# Mutations of a nanobody designed against a cysteine rich repeat protein

The target was a cysteine rich repeat protein from Betaproteobacteria.

Target sequence: MKILIYLFLGLGQFVIQTAWANDAACFSIHDPDRKNVCLAMSKKQNSYCYSVKDHDTKNMCLANVMAQQSYCHSIKSHDMKQQCLAQVK

Starting nanobody, numbered sequentially along the chain: QVQLQESGGGLVQAGGSLRLSCAKSGRNSWVFQMGWFRQAPGKEREFVAAIDLFDRSTNYADSVKGRFTILRDKGMNTAYLQMNSLEPEDTAVYYCAAGYDNDTRLSAFFFWGQGTQVTVSS

Here is the predicted structure of the unmutated complex.
């Protein structure tokens, strides 16, 4: 019992906590736009991108979550658009 | 997935300088912040410096202010840590980290590099 409990608790606990901790950390983010981006990226749900207020941030969020470069072309900032096009494939 | 790779670590004499680099790669690799943590043997991983990739604002641990400078490239894919006036107490494994907030707590960093050793001899 002790040996099996130590092995399962040690391995399972580390893996499970690491894999699922990202969503919880998002809720402590102060800036609403960054919180929504965190949740969108962590949960892979584009609905959180639509809650982002900043136009370029919203389109960057959508491009990344949906893996669609078309959203990059809607970005107004030149540097952010180029970053989007380079990263989203 | 966001991937981070450190380089530039090594052995240097006290009073010397090193520049660490962290290259960010991978599909859909957008993050808001890149930074550096370090861990000396027998100690907890501690914050060193971070830069917001969007507005370039920076944060430094008190122990490195005035000696270390964090920078990023124009393309927002590489962060640099310029370390000047190095002391033996700076000896540690340096980890690049990235996340979605400008918070400097360890929990705010979602992605981590494998670390690069910096050794400062007296």
């Amino acid at each position: 019992m002790k040996i099996l409990i130590y092995l399962f608790l040690g391995l399972g606990q580390f893996v499970i906590q690491t894999a699922w901790a990202n969503d919880a950390a998002c809720f402590s983010i102060h800036d609403p736009d960054r919180k929504n981006v965190c949740l969108a990226m962590s949960k892979k749900q584009n609905s959180y991108c639509y809650s982002v207020k900043d136009h370029d941030t919203k389109n960057m969020c959508l491009a990344n979550v949906m893996a669609q470069q078309s959203y990059c072309h809607s970005i107004k900032s030149h540097d952010m658009k180029q970053q989007c096009l380079a990263q989203v494939k | 997935q966001v991937q981070l790779q450190e380089s530039g670590g090594g052995l240097v004499q006290a009073g010397g300088s090193l520049r660490l680099s962290c290259a960010k790669s991978g599909r859909n690799s957008w993050v808001f912040q890149m930074g550096w943590f370090r861990q000396a043997p027998g100690k907890e991983r501690e914050f060193v410096a971070a830069i917001d990739l969007f507005d370039r604002s920076t944060n430094y641990a008190d122990s490195v202010k005035g000696r270390f400078t964090i920078l990023r490239d124009k393309g927002m894919n590489t962060a640099y840590l310029q370390m000047n006036s190095l002391e033996p107490e700076d000896t540690a494994v340096y980890y690049c980290a990235a996340g979605y907030d400008n918070d400097t707590r360890l929990s705010a960093f979602f992605f981590w590099g494998q670390g690069t050793q910096v050794t400062v001899s007296s």

All structures and effects on binding described here were computed predictions, and none was measured.

## D52F and D101R

Once D52F and D101R were introduced, the predicted interaction with the target weakened greatly. In the starting design, Asp52 in CDR2 formed a salt bridge with target Arg34, and Asp101 in CDR3 lay against target Ile29. The variant could not be placed reliably. Removing two negative charges and adding a positive one near an arginine was a plausible cause.

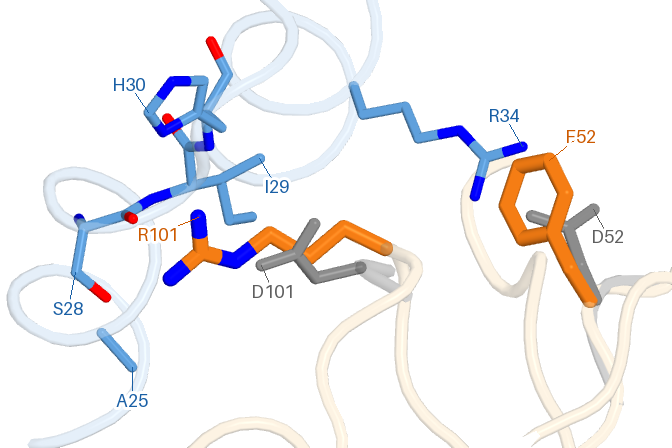
D52F and D101R overlaid on the earlier pose near target Ile29 and Arg34, with old side chains gray, new ones orange and target residues blue. Only one of the repeated predictions is pictured each time, with dashes for its possible hydrogen bonds; only those that persist from model to model count as bonds in the text.

## D101L and F110S

Between the running best and the D101L/F110S variant, the running best was by far the better predicted binder. Phe110 in CDR3 had covered target Asn22, Ala25, Cys26 and Cys38, a surface too broad for serine. No dependable pose emerged, and leucine at 101 may have shared the blame.

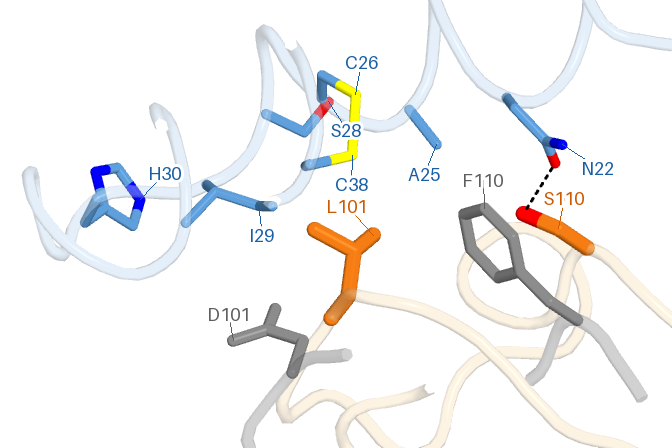
F110S and D101L near target Ala25, Cys26, Ile29 and Cys38.

## D101V

For D101V, the predicted outcome was a loss of affinity. Valine touched target Ile29 as aspartate had, while binder Trp30 lost contact with target Thr57. A hydrophobic neighbor for Ile29 was apparently no advantage, although the contacts did not show why.

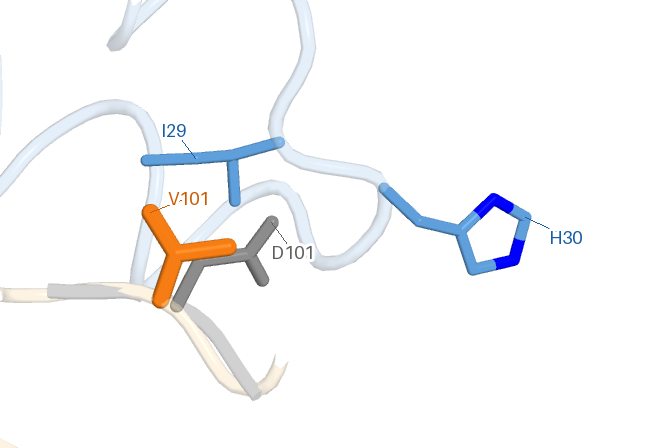
D101V beside target Ile29 and His30.

## W30F and D52E

With W30F and D52E, the modelled interaction strengthened greatly, and this variant became the running best. Trp30 in CDR1 had rested on the target's helical residues Val37, Thr57, Met60, Cys61 and Asn64. Phe30 kept Val37, Met60 and Asn64, and the backbones of binder residues 29 and 30 now hydrogen-bonded to Asn64. Binder Asn28 also reached target Ala67, while Glu52 preserved the salt bridge to target Arg34. The smaller ring may have let CDR1 settle closer, but neither mutation was tested alone.

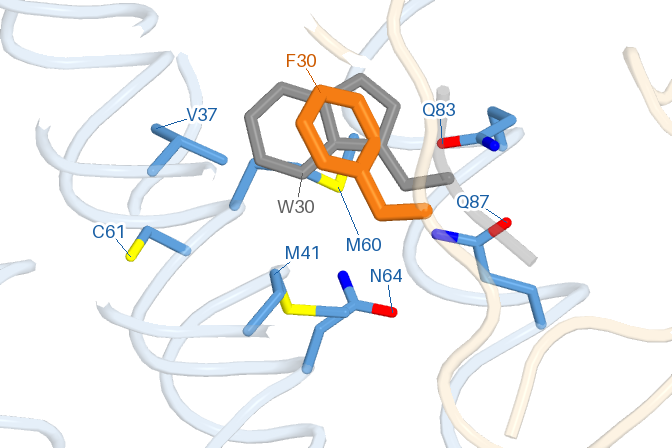
W30F among target Val37, Met60, Cys61 and Asn64.

## S29N

Neither the running best nor the S29N variant was clearly the better predicted binder. Asn29 in CDR1 only grazed target Asn64 and Gln87, and the backbone bonds from binder residues 29 and 30 to Asn64 disappeared. Those bonds thus seemed individually dispensable. Ser29 was retained.

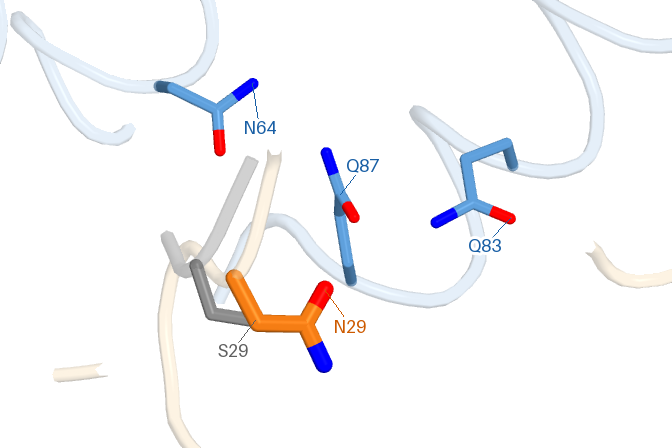
S29N near target Asn64, Gln83 and Gln87.

## S29Q and Y100E

The prediction for S29Q with Y100E was a large loss of affinity. Tyr100 in CDR3 had lain across target Val37, Cys38 and Met41, and Ser29 had bonded to target Asn64. The variant had no convincing pose. A carboxylate on that nonpolar patch was the likelier cause, though glutamine may have contributed.

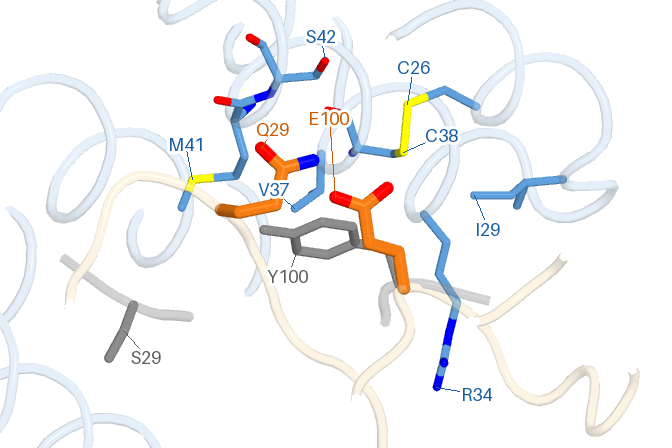
Y100E and S29Q overlaid on the earlier pose, with target Val37, Cys38 and Met41.

## G99N and F109Y

After G99N and F109Y were introduced, the predicted interaction weakened. Neither CDR3 position touched the target consistently, before or after. CDR1 nevertheless lost its contact with target Ala67 and both backbone bonds to target Asn64, suggesting an indirect effect through loop shape.

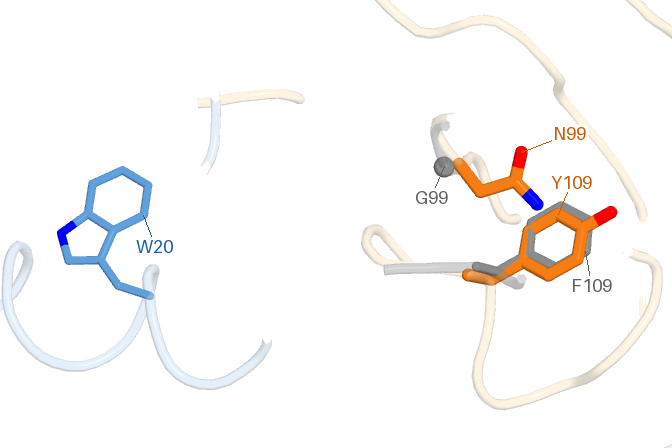
F109Y and G99N, with target Trp20.

## F32Y

The running best was predicted to bind better than the F32Y variant. Both rings at this CDR1 position sat against target Arg34 and Val37, so the contacts left the difference unexplained. The added hydroxyl may have been partly buried without a partner.

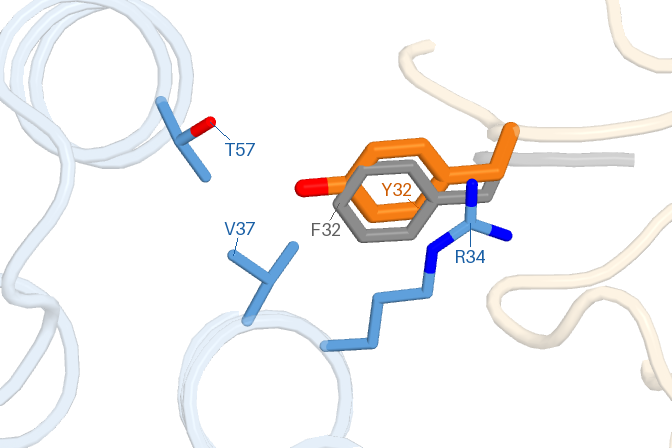
F32Y beside target Arg34, Val37 and Thr57.

## F32E and F111I

For F32E with F111I, the computed outcome was a steep fall in affinity, with no reliable pose. Glutamate might have paired with target Arg34, but it removed the ring that covered both that residue and target Val37. Phe111 in CDR3 had no persistent target contact, although an indirect effect remained possible.

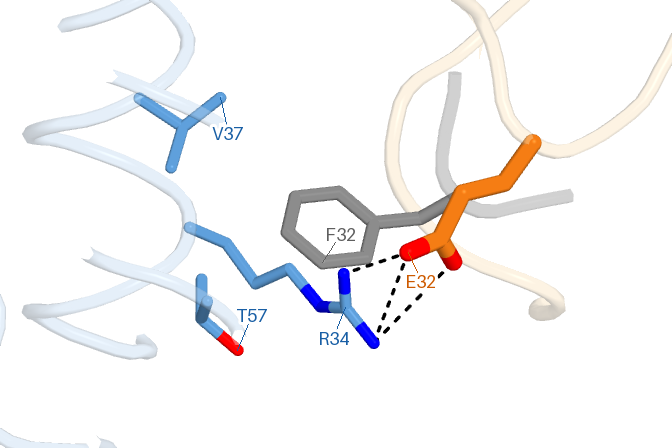
F32E near target Arg34, Val37 and Thr57.

## R27Y and F110R

Once R27Y and F110R were introduced, the predicted interaction strengthened, giving a new running best. Tyr27 in CDR1 lay against target Lys89, as arginine had, but without pairing like charges. Binder Asn28 gained a hydrogen bond to the Lys89 backbone. Arg110 exchanged phenylalanine's contacts with target Ala25, Cys26 and Cys38 for packing and a hydrogen bond at target Ser42. Either mutation could have produced the gain.

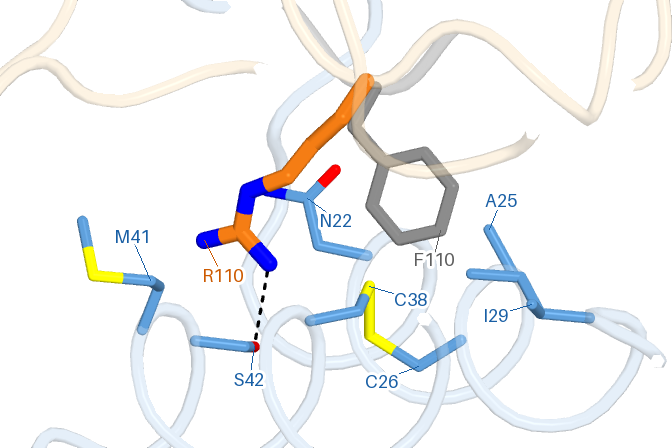
F110R near target Ala25, Cys26, Cys38 and Ser42.

## L53D and R110K

Of the running best and the L53D/R110K variant, the former was the better predicted binder. Asp53 in CDR2 hydrogen-bonded to target Gln83, which leucine had only brushed, but binder Phe54 and Met76 lost their hold on that glutamine. Lys110 left target Ser42 for Asn22. The new bond apparently did not repay these losses.

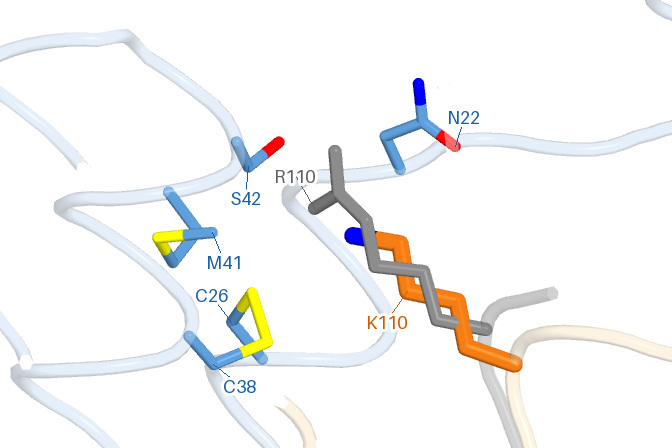
R110K near target Asn22 and Ser42.

## F30V

The expected result of F30V was a loss of affinity. Valine still reached target Val37, Met60 and Asn64, but its backbone bond to Asn64 was absent. Among other rearrangements, binder Tyr100 lost target Met41 and binder Asn28 lost target Ala67. Valine probably filled this hydrophobic site less well than phenylalanine.

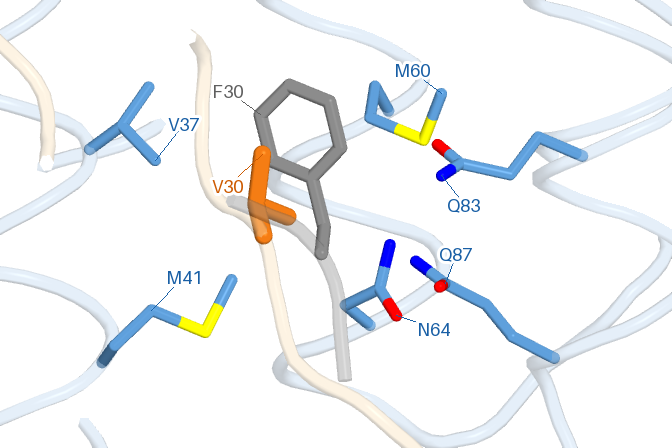
F30V among target Val37, Met41, Met60 and Asn64.

## Y100L and F111D

With Y100L and F111D in place, the modelled interaction weakened sharply and the pose shifted. Tyr100 had spanned target Val37, Cys38 and Met41 and bonded through its backbone to target Arg34, whereas leucine kept only Cys38. Position 111 still made no lasting target contact. Hydrophobicity alone seemed insufficient at 100, although the charge at 111 may also have disturbed the loop.

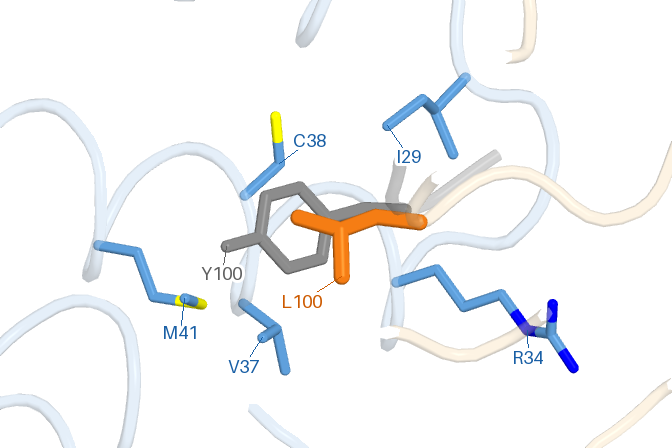
Y100L near target Arg34, Val37, Cys38 and Met41.

## Y27S and N28H

Against the Y27S/N28H variant, the running best remained the better predicted binder. Ser27 lost contact with target Lys89. His28 still touched target Asn64 and Ala67 but lacked asparagine's hydrogen bonds to the backbones of target Gln87 and Lys89. CDR1 had thus loosened from the target's C-terminal end, which probably explained the decline.

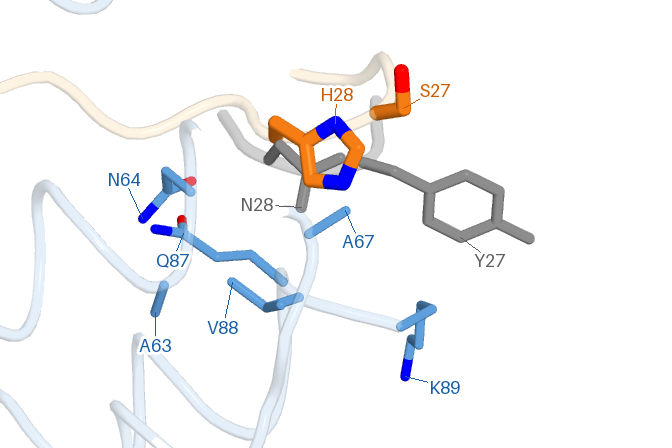
N28H and Y27S near target Asn64, Ala67, Gln87 and Lys89.

## F32I and R110K

For F32I with R110K, a large loss of affinity was predicted. Ile32 kept target Arg34 but gave up Val37 and Thr57, and the backbones of binder residues 100 and 101 no longer bonded to Arg34. Lys110 retained the hydrogen bond to target Ser42 this time, pointing tentatively to the missing ring at 32 as the greater cost.

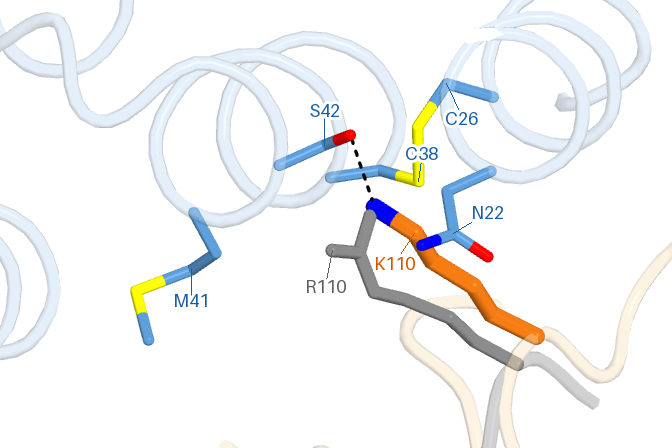
R110K near target Asn22, Cys38 and Ser42.

## D101S

Once D101S was introduced, the predicted interaction strengthened, and the variant became the running best. Like aspartate, serine touched target Ile29 and bonded through its backbone to target Arg34. The pose shifted, however: framework Arg72 formed a salt bridge with target Asp79, binder Phe54 reached the same residue, and binder Arg105 bonded to the backbone of target Ser28. Some CDR1 contacts with target Asn64 and Gln87 were lost. Since valine had fared worse than aspartate in an earlier background, the benefit probably came from being small and polar as well as uncharged.

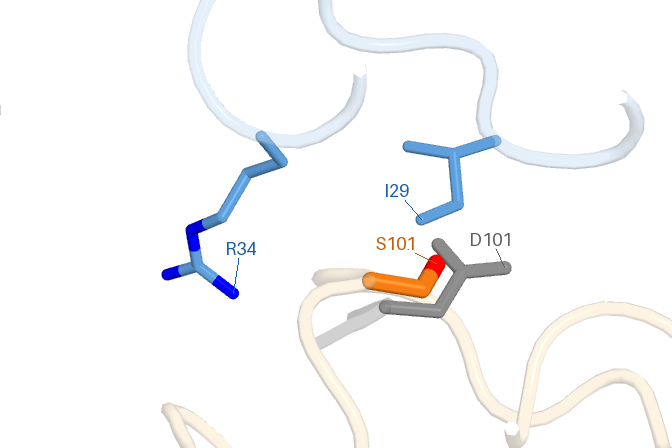
D101S beside target Ile29 and Arg34.

## F30R and S101D

The running best was a far better predicted binder than the F30R/S101D variant, which had no credible pose. Restoring Asp101 undid the preceding gain, but aspartate had been compatible with a defined complex. The likelier disruption was Arg30, which brought a charge to where phenylalanine had covered target Val37, Met41, Met60 and Asn64.

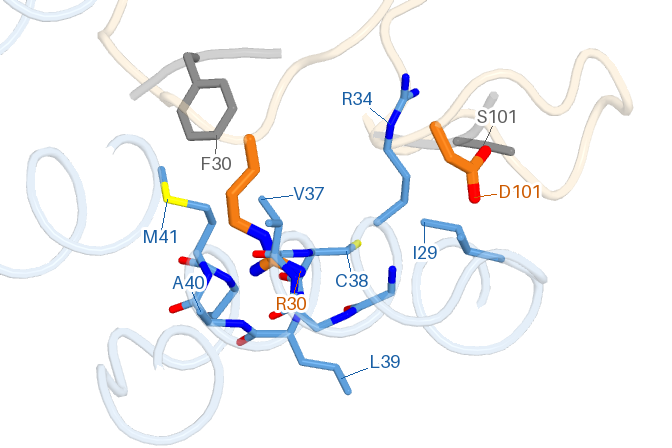
F30R and S101D overlaid on the earlier pose, with target Ile29, Arg34, Val37 and Met41.

## N28S and N102W

The computed outcome for N28S with N102W was a large loss of affinity, and the binder's placement became uncertain. Asn28 had linked CDR1 to target Ala67, Gln87 and Lys89, while Asn102 in CDR3 had only skirted target Asp31 and Arg34. Serine may have been too short, or tryptophan too bulky for this polar margin.

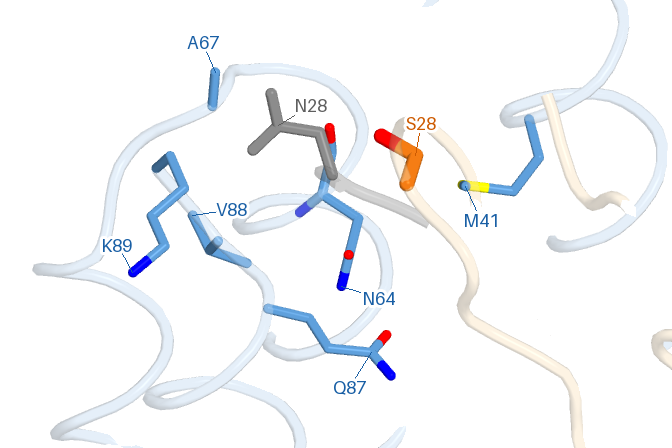
N28S overlaid on the earlier pose near target Ala67, Gln87 and Lys89.

## F32L and Y100R

After F32L and Y100R were introduced, the predicted interaction weakened severely, leaving no trustworthy pose. Both original rings had rested on target Val37, with Phe32 extending to target Arg34 and Thr57, and Tyr100 to Cys38 and Met41. Losing both while adding a positive charge near Arg34 plausibly dismantled the center of the interface.

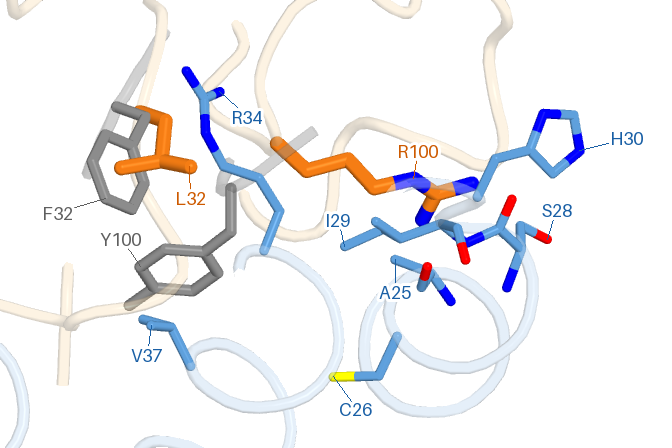
Y100R and F32L overlaid on the earlier pose near target Ile29, Arg34 and Val37.

## The resulting design and the target's preferences

The best design overall carried R27Y, W30F, D52E, D101S and F110R. It had a confidently modelled interface and was predicted to bind far better than the starting nanobody.

Final sequence: QVQLQESGGGLVQAGGSLRLSCAKSGYNSFVFQMGWFRQAPGKEREFVAAIELFDRSTNYADSVKGRFTILRDKGMNTAYLQMNSLEPEDTAVYYCAAGYSNDTRLSAFRFWGQGTQVTVSS

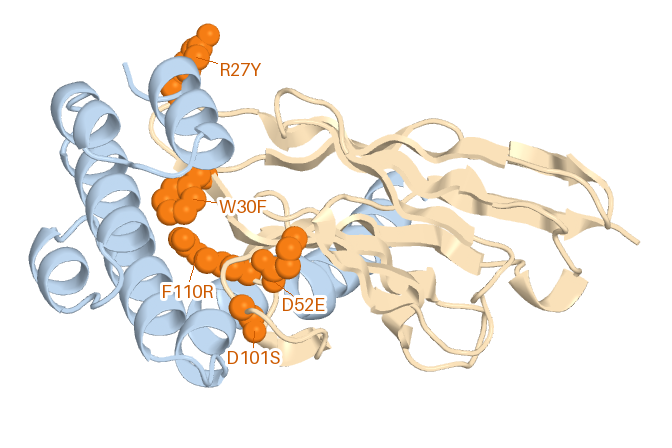
The final complex, with the target pale blue, the binder pale orange and the mutated side chains as orange spheres.

The predictions favored three aromatic binder residues around target Val37: phenylalanine at 30, reaching Met41 and Met60, phenylalanine at 32, against Arg34 and Thr57, and tyrosine at 100, over Cys38 and Met41. Every variant with an aliphatic or charged replacement at these positions fared worse, though most carried a second mutation. Even tyrosine at 32 was disfavored.

Around this core, the predictions favored an acidic residue at binder position 52 for target Arg34 and a small, neutral, polar one at 101 beside target Ile29. On evidence from paired mutations, they also favored Tyr27 and Asn28 against the target's C-terminal end and arginine at 110 toward target Ser42. Binder Phe54, Arg72 and Met76 engaged target Asp79 and its surroundings, but were never varied. The changes to avoid were charge on the hydrophobic patch, loss of the rings covering it and, more tentatively, mutation of the noncontacting CDR3 residues 99, 109 and 111, which may have supported the loop's shape.